The target was UPF0102 protein DB30_00396, from Myxococcota.

Target sequence: MSKHDTRKRGRAGEDQAAALLLERGLEILDRNVTCAGAELDLIARDGETIVFVEVRSRADDLRGHPLETIDARKRSRLRRGATGWLVQRDLWERVPVRFDVVTLVGEHIQWLQDAF

Starting minibinder sequence: MSKEDLEEFLKNLEEFIEIVEGQMEKAPGDPEESKKRAKKAVKAFFEYFKGDFDAILEYLLDPEEMRSKSSDLEDLYEALLELREKVKKEIAKR

Every structure and binding outcome described here came from computation, not from experiment.

## Trial 1: position 36

The first change was K to Y at position 36, in the binder's second helix, where the lysine had no lasting contact with the target. Its predicted effect was to strengthen binding, and the variant became the current lead. Y36 hydrogen-bonded to target R94, while binder K40 gained contacts with target W92 and E93. Replacing a positive charge near an arginine with a neutral hydrogen-bonding group probably helped.

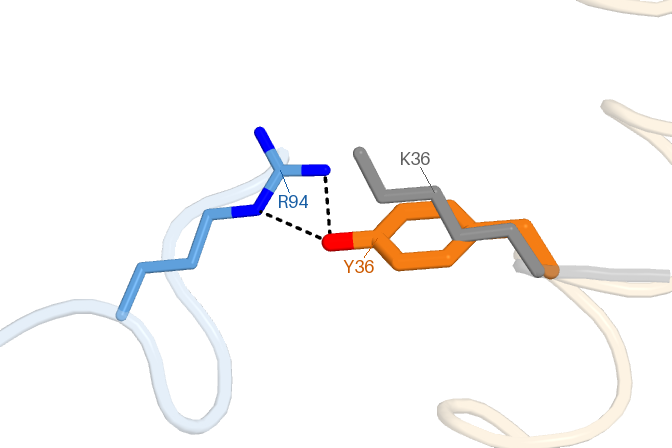
K to Y at position 36 beside target R94, with the old side chain in gray, the new one in orange and target residues in blue. Only one of the repeated predictions is pictured each time, with dashes for its possible hydrogen bonds; the description keeps to bonds found in a majority of the models.

## Trial 2: position 12

Next came N to A at position 12, in the first helix, where the asparagine lay against target R80. Binding was expected to stay about the same, so the current lead was kept. A12 only grazed R80, suggesting that the asparagine's extra atoms had contributed little.

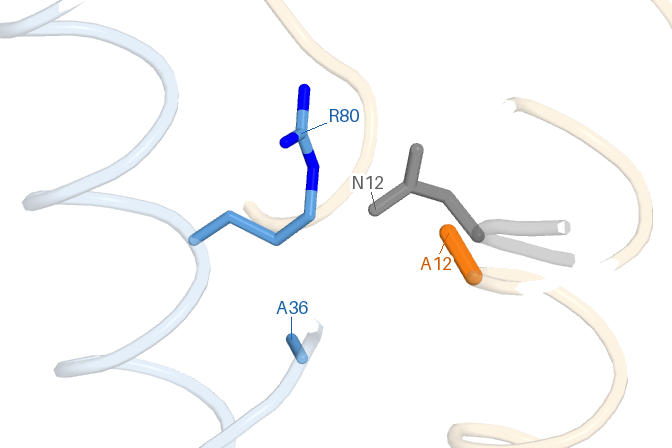
N to A at position 12, with target A36 and R80.

## Trial 3: position 23

This trial changed Q to K at position 23. The first-helix glutamine rested against target V87 and hydrogen-bonded to its backbone. Relative to the current lead, predicted affinity was far lower. The variant could not be placed reliably on the target, leaving no new contacts to read. A neutral amide may fit this backbone site better than a longer, charged side chain.

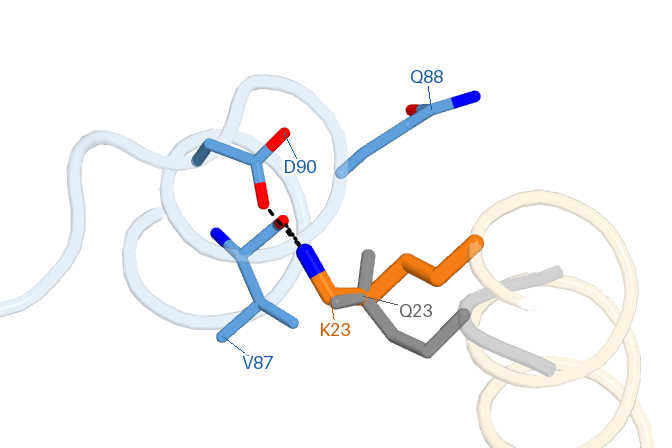
Q to K at position 23, with target V87, Q88 and D90.

## Trial 4: positions 12 and 48

Two changes came together: N to A at position 12 and Y to M at position 48. N12 touched target R80, while Y48, in the second helix, lay against target A36, R80 and T83. Predicted affinity went up, and the current lead now carried both changes.

M48 settled along R80, T83 and G84 of a target helix, A12 touched target A36 and R80, and binder E8 gained a salt bridge to R80. A flexible, nonpolar methionine may follow this surface better than a rigid ring. Since the alanine alone had made little difference, the methionine probably mattered, though it may have needed its partner.

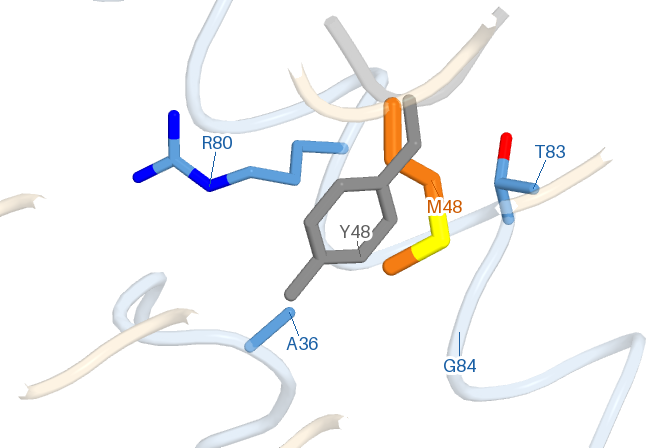
Y to M at position 48, with target A36, R80, T83 and G84.

## Trial 5: positions 8 and 53

Here the changes were E to Y at position 8 and F to S at position 53. E8, in the first helix, formed salt bridges with target R73, R77 and R80, and F53, in a loop, leaned on R80. Together the changes were predicted to weaken binding, and neither was kept.

Y8 touched target G37, R77 and R80 and made hydrogen bonds, but S53 lost contact with the target. Giving up either the negative charge or the phenyl ring beside these arginines could explain the decline.

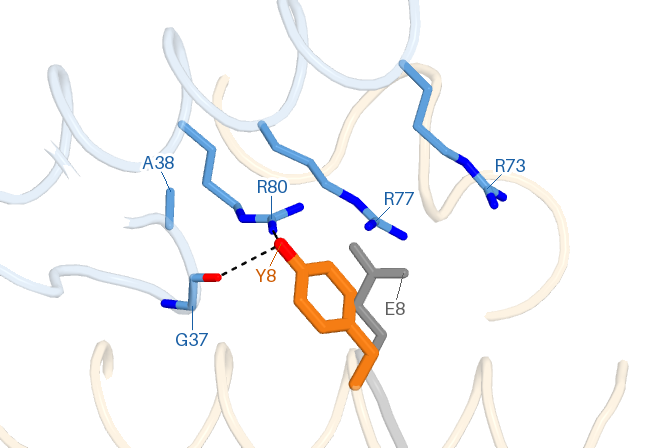
E to Y at position 8, with target G37, R73, R77 and R80.

## Trial 6: position 48

The change was M to E at position 48, where methionine covered target R80, T83 and G84. The expectation from the model was much weaker binding. E48 touched and hydrogen-bonded to T83 alone, and binder E8 lost its salt bridges to target R73 and R80. Even with arginines nearby, this spot seemed to need nonpolar bulk, which methionine and tyrosine both offered. Partly burying a carboxylate was probably costly.

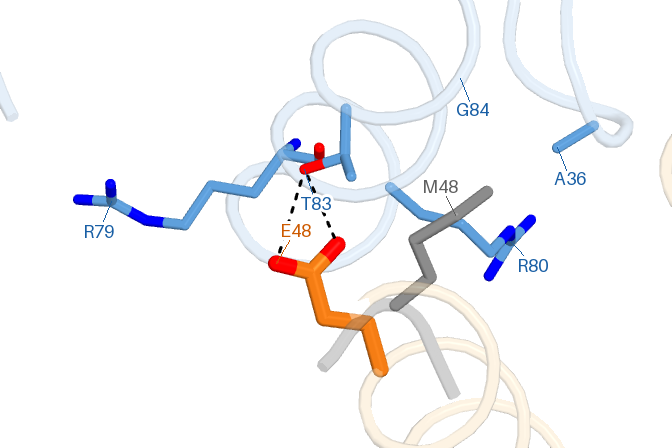
M to E at position 48, with target R80, T83 and G84.

## Trial 7: position 40

This trial changed K to E at position 40, in the second helix. The lysine hydrogen-bonded to the backbone of target W92 and paired with target E93, but also sat near the positive target R94. The variant's computed affinity was similar to that of the current lead, which stayed in place. E40 lost those bonds and lay near the negative E93. With target charges of both signs so close, neither charge may have had a clear advantage.

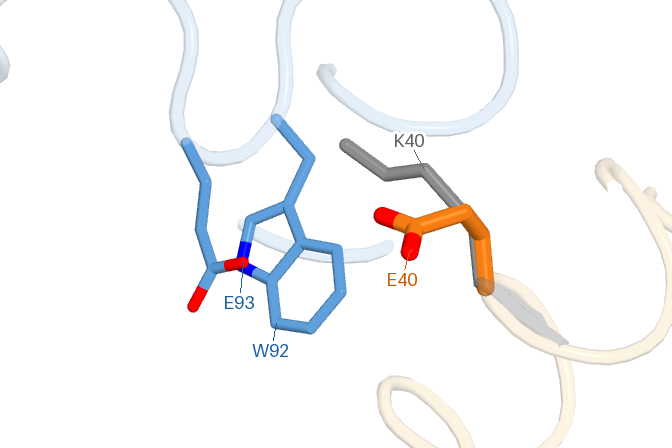
K to E at position 40, with target W92 and E93.

## Trial 8: position 53

Next was F to L at position 53, the loop residue resting on target R80. Predicted affinity fell sharply, and the model found no trustworthy bound arrangement. A flat aromatic ring can lie against an arginine in a way leucine cannot, which may have mattered. Losing the ring was probably not the whole story, though, because the earlier double variant containing S53 had suffered less.

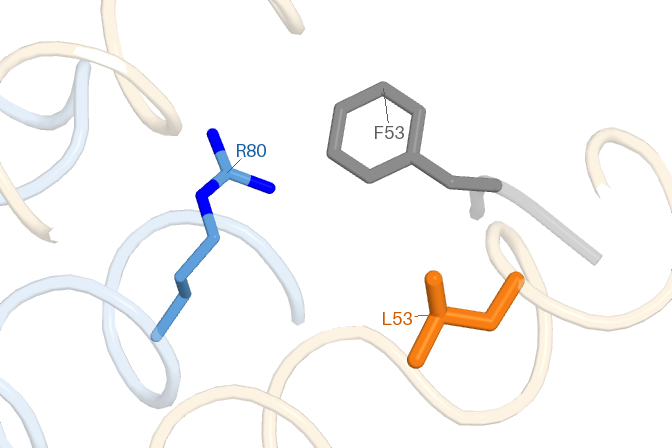
F to L at position 53 near target R80, with the variant overlaid on the earlier design's pose.

## Trial 9: position 28

The change was P to K at position 28, a binder loop residue with no regular target contact. Its computed effect was to strengthen binding, and K28 joined the current lead. The lysine also stayed clear of the target, so contacts did not explain the gain. A more flexible loop or a shift in overall charge might have been responsible.

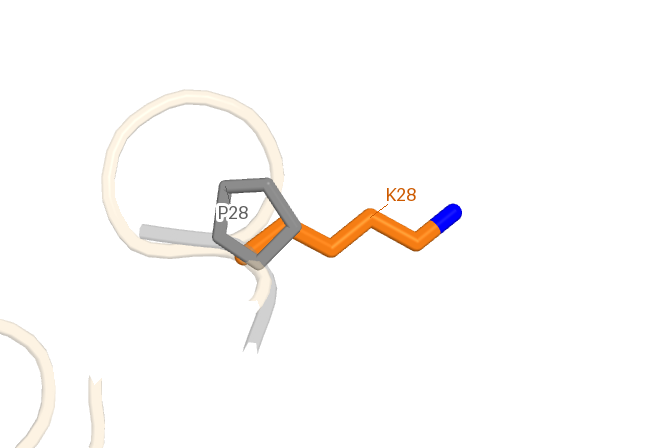
P to K at position 28, with no target residue near enough to be drawn.

## Trial 10: position 19

This trial changed I to M at position 19, in the first helix, where isoleucine nestled against target G84, V87 and Q88. Binding was expected to weaken, and I19 was retained. M19 still reached V87 and Q88 but no longer G84. Binder Q23 also lost its hydrogen bond to V87, and binder K40 its salt bridge to target E93. The branched isoleucine likely filled the space over the glycine better than a straight chain did.

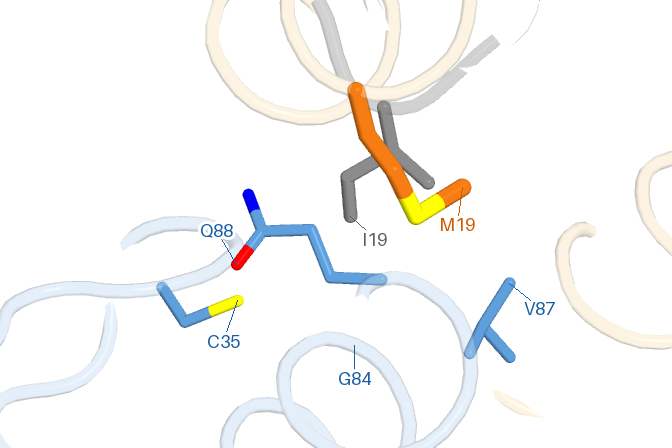
I to M at position 19, with target C35, G84, V87 and Q88.

## Trial 11: position 47

Next came E to K at position 47, a second-helix residue lying against target W92. Compared with the current lead, modelled affinity was about equal, and the change was not adopted. K47 lay against the same tryptophan. The contact probably relied on the hydrocarbon stem that both side chains share, whatever the charge at the tip.

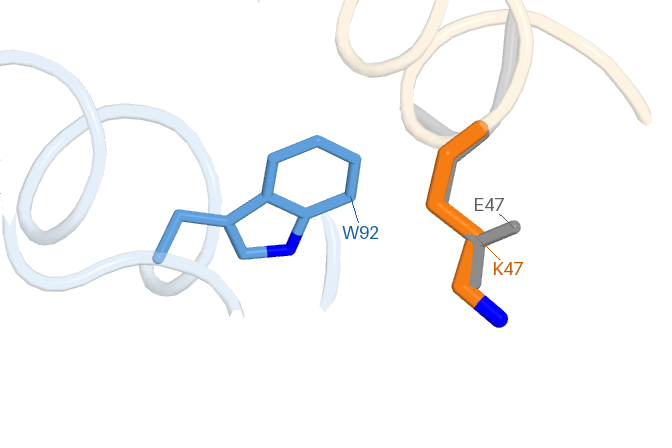
E to K at position 47, with target W92.

## Trial 12: position 12

The change was A to W at position 12, where alanine touched target R80. Predicted affinity dropped steeply. W12 reached target A36 and G37 as well as R80, so touching more of the target did not help. Given that alanine and asparagine had both been tolerated, the large ring probably crowded the space between the binder's first helix and the target.

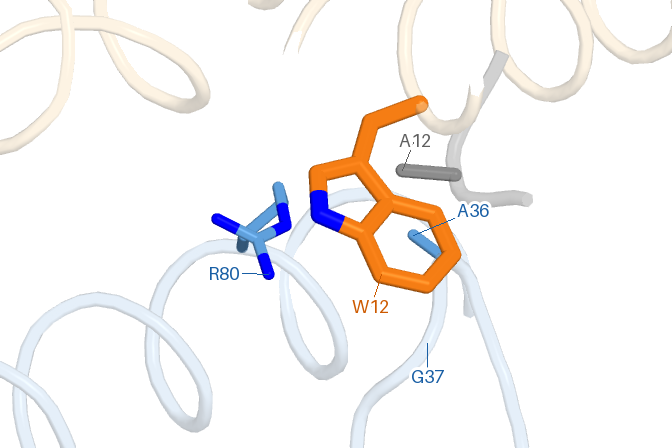
A to W at position 12, with target A36, G37 and R80.

## Trial 13: positions 37 and 52

This trial combined R to A at position 37 with D to Y at position 52. Binder R37, in the second helix, formed a salt bridge with target D90. D52, in a loop, paired with target R73 and R80 and hydrogen-bonded to target S76. The predicted effect was to weaken binding greatly.

A37 no longer reached the target. Y52 touched R73 and S76 and hydrogen-bonded to R73, but could not form salt bridges. Binder K26 lost its pairing with D90 too, and binder I19 and Q23 lost contacts with target V87. The missing charge pairs were a likely cause, though the blame could not be divided between the changes.

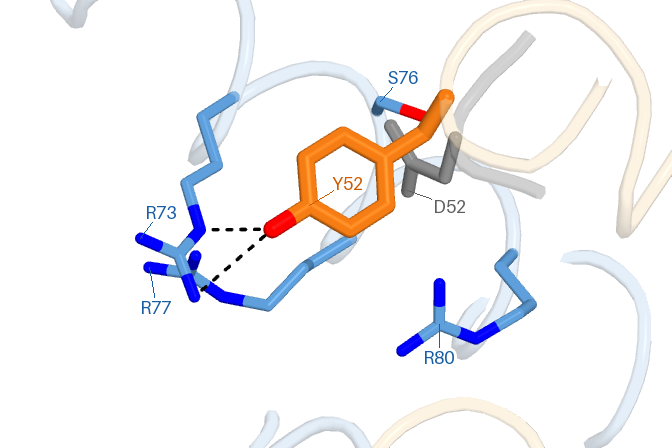
D to Y at position 52, with target R73, S76, R77 and R80.

## Trial 14: positions 36 and 52

Here Y to D at position 36 accompanied D to Y at position 52. Binder Y36 hydrogen-bonded to target R94, and D52 engaged target R73, S76 and R80. Much weaker binding was expected for the pair.

The short D36 made no lasting contact despite a charge complementary to R94, and binder K40 lost its bonds to target W92 and E93. Y52 hydrogen-bonded to target R73 and R77, again without the salt bridges. Its presence in both this variant and the last suggested that the aspartate at 52 mattered, although it was never replaced alone.

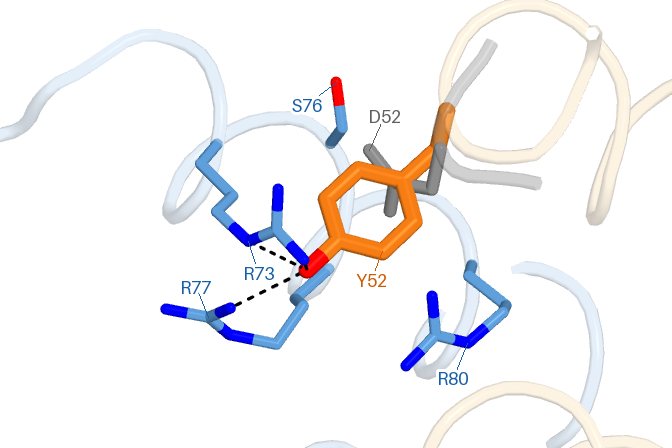
D to Y at position 52, shown against target R73, S76, R77 and R80.

## Trial 15: positions 12 and 48

The changes were A to N at position 12 and M to Y at position 48, restoring the starting residues. A12 touched target R80, and M48 spanned target R80, T83 and G84. The variant's predicted affinity was lower than the current lead's, so A12 and M48 stayed.

N12 still met R80, while Y48 regained target A36 but missed G84, and binder E8 lost its salt bridge to R80. This mirrored trial 4 and supported the idea that alanine and methionine together fitted better around R80.

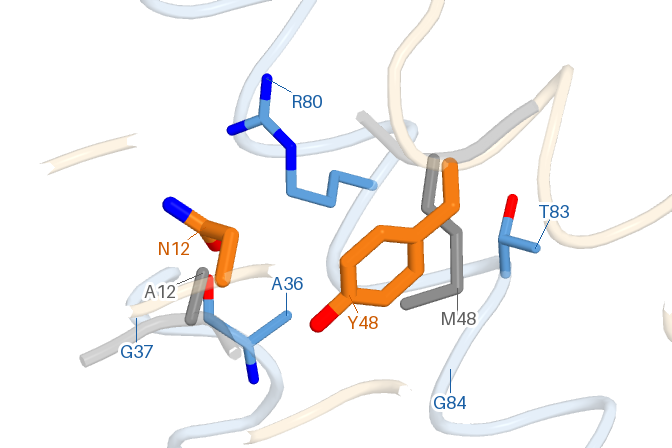
M to Y at position 48 and A to N at position 12, with target A36, G37, R80, T83 and G84.

## Trial 16: position 11

This trial changed K to Q at position 11, where the first-helix lysine only brushed target G37. Predicted affinity stayed about the same, and K11 was kept. Q11 rested more fully against G37, but that contact at the margin of the interface apparently added little.

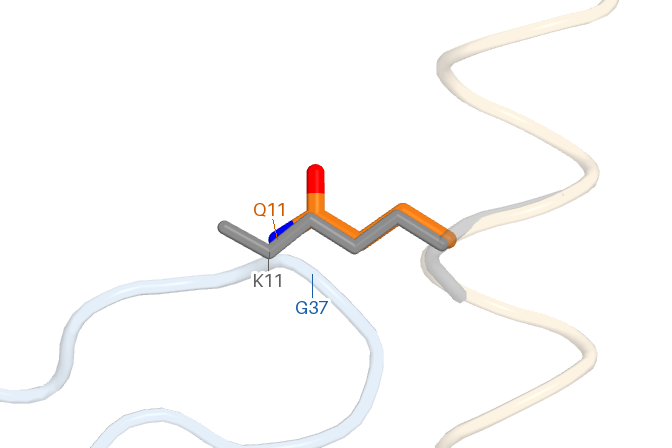
K to Q at position 11, with target G37.

## Trial 17: positions 12 and 54

The changes were A to L at position 12 and D to E at position 54. A12 touched target R80, whereas D54, in the third helix, had no sustained target contact. Their modelled effect was to weaken binding severely, and both were dropped.

L12 met target A36 and R80, and E54 remained out of contact. Binder E8 lost its salt bridges to target R73 and R80, and binder E15 no longer lay against A36. Crowding at position 12 would fit the tryptophan result, but a contribution from E54 could not be excluded.

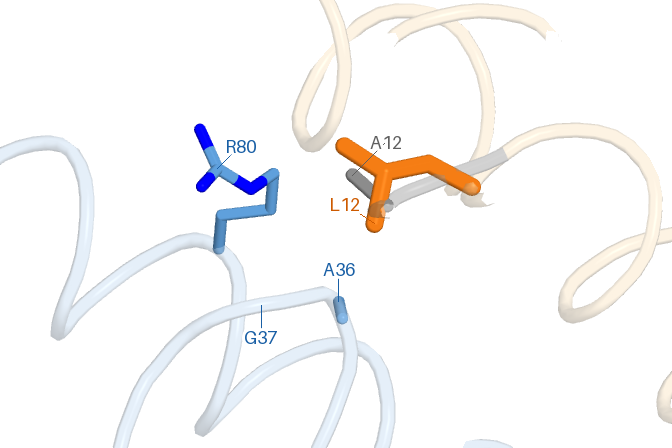
A to L at position 12, with target A36, G37 and R80.

## What the predictions favored

The best design overall came from trial 9 and carried A12, K28, Y36 and M48. It was predicted to bind far better than the starting design, with a confidently modelled interface.

Final sequence: MSKEDLEEFLKALEEFIEIVEGQMEKAKGDPEESKYRAKKAVKAFFEMFKGDFDAILEYLLDPEEMRSKSSDLEDLYEALLELREKVKKEIAKR

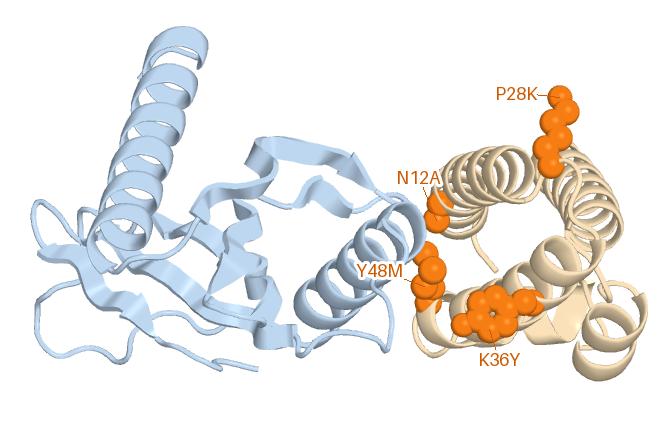
The whole final complex, with the target in pale blue, the binder in pale orange and side chains that differ from the start as orange spheres.

Around target R73 and R80, the predictions favored acidic binder residues at 8 and 52, phenylalanine at 53 and a small side chain at 12, although the evidence for the acids came only from paired changes. Along the target helix from T83 to Q88, they favored nonpolar side chains of suitable shape, methionine at 48 (gained together with A12) and branched isoleucine at 19, with glutamine at 23 bonding to the backbone of V87.

At the target loop from D90 to R94, tyrosine at binder position 36 was preferred for reaching R94. Binder K26 and R37 paired with D90, though neither was tested alone. Lysine was favored over proline at 28 without any direct contact, while positions 11, 40 and 47 tolerated a change of charge.

The predictions argued against bulk at 12, an acid at 48, lysine at 23, leucine at 53 and methionine at 19, and more tentatively against trading the acids at 8 and 52 for tyrosine.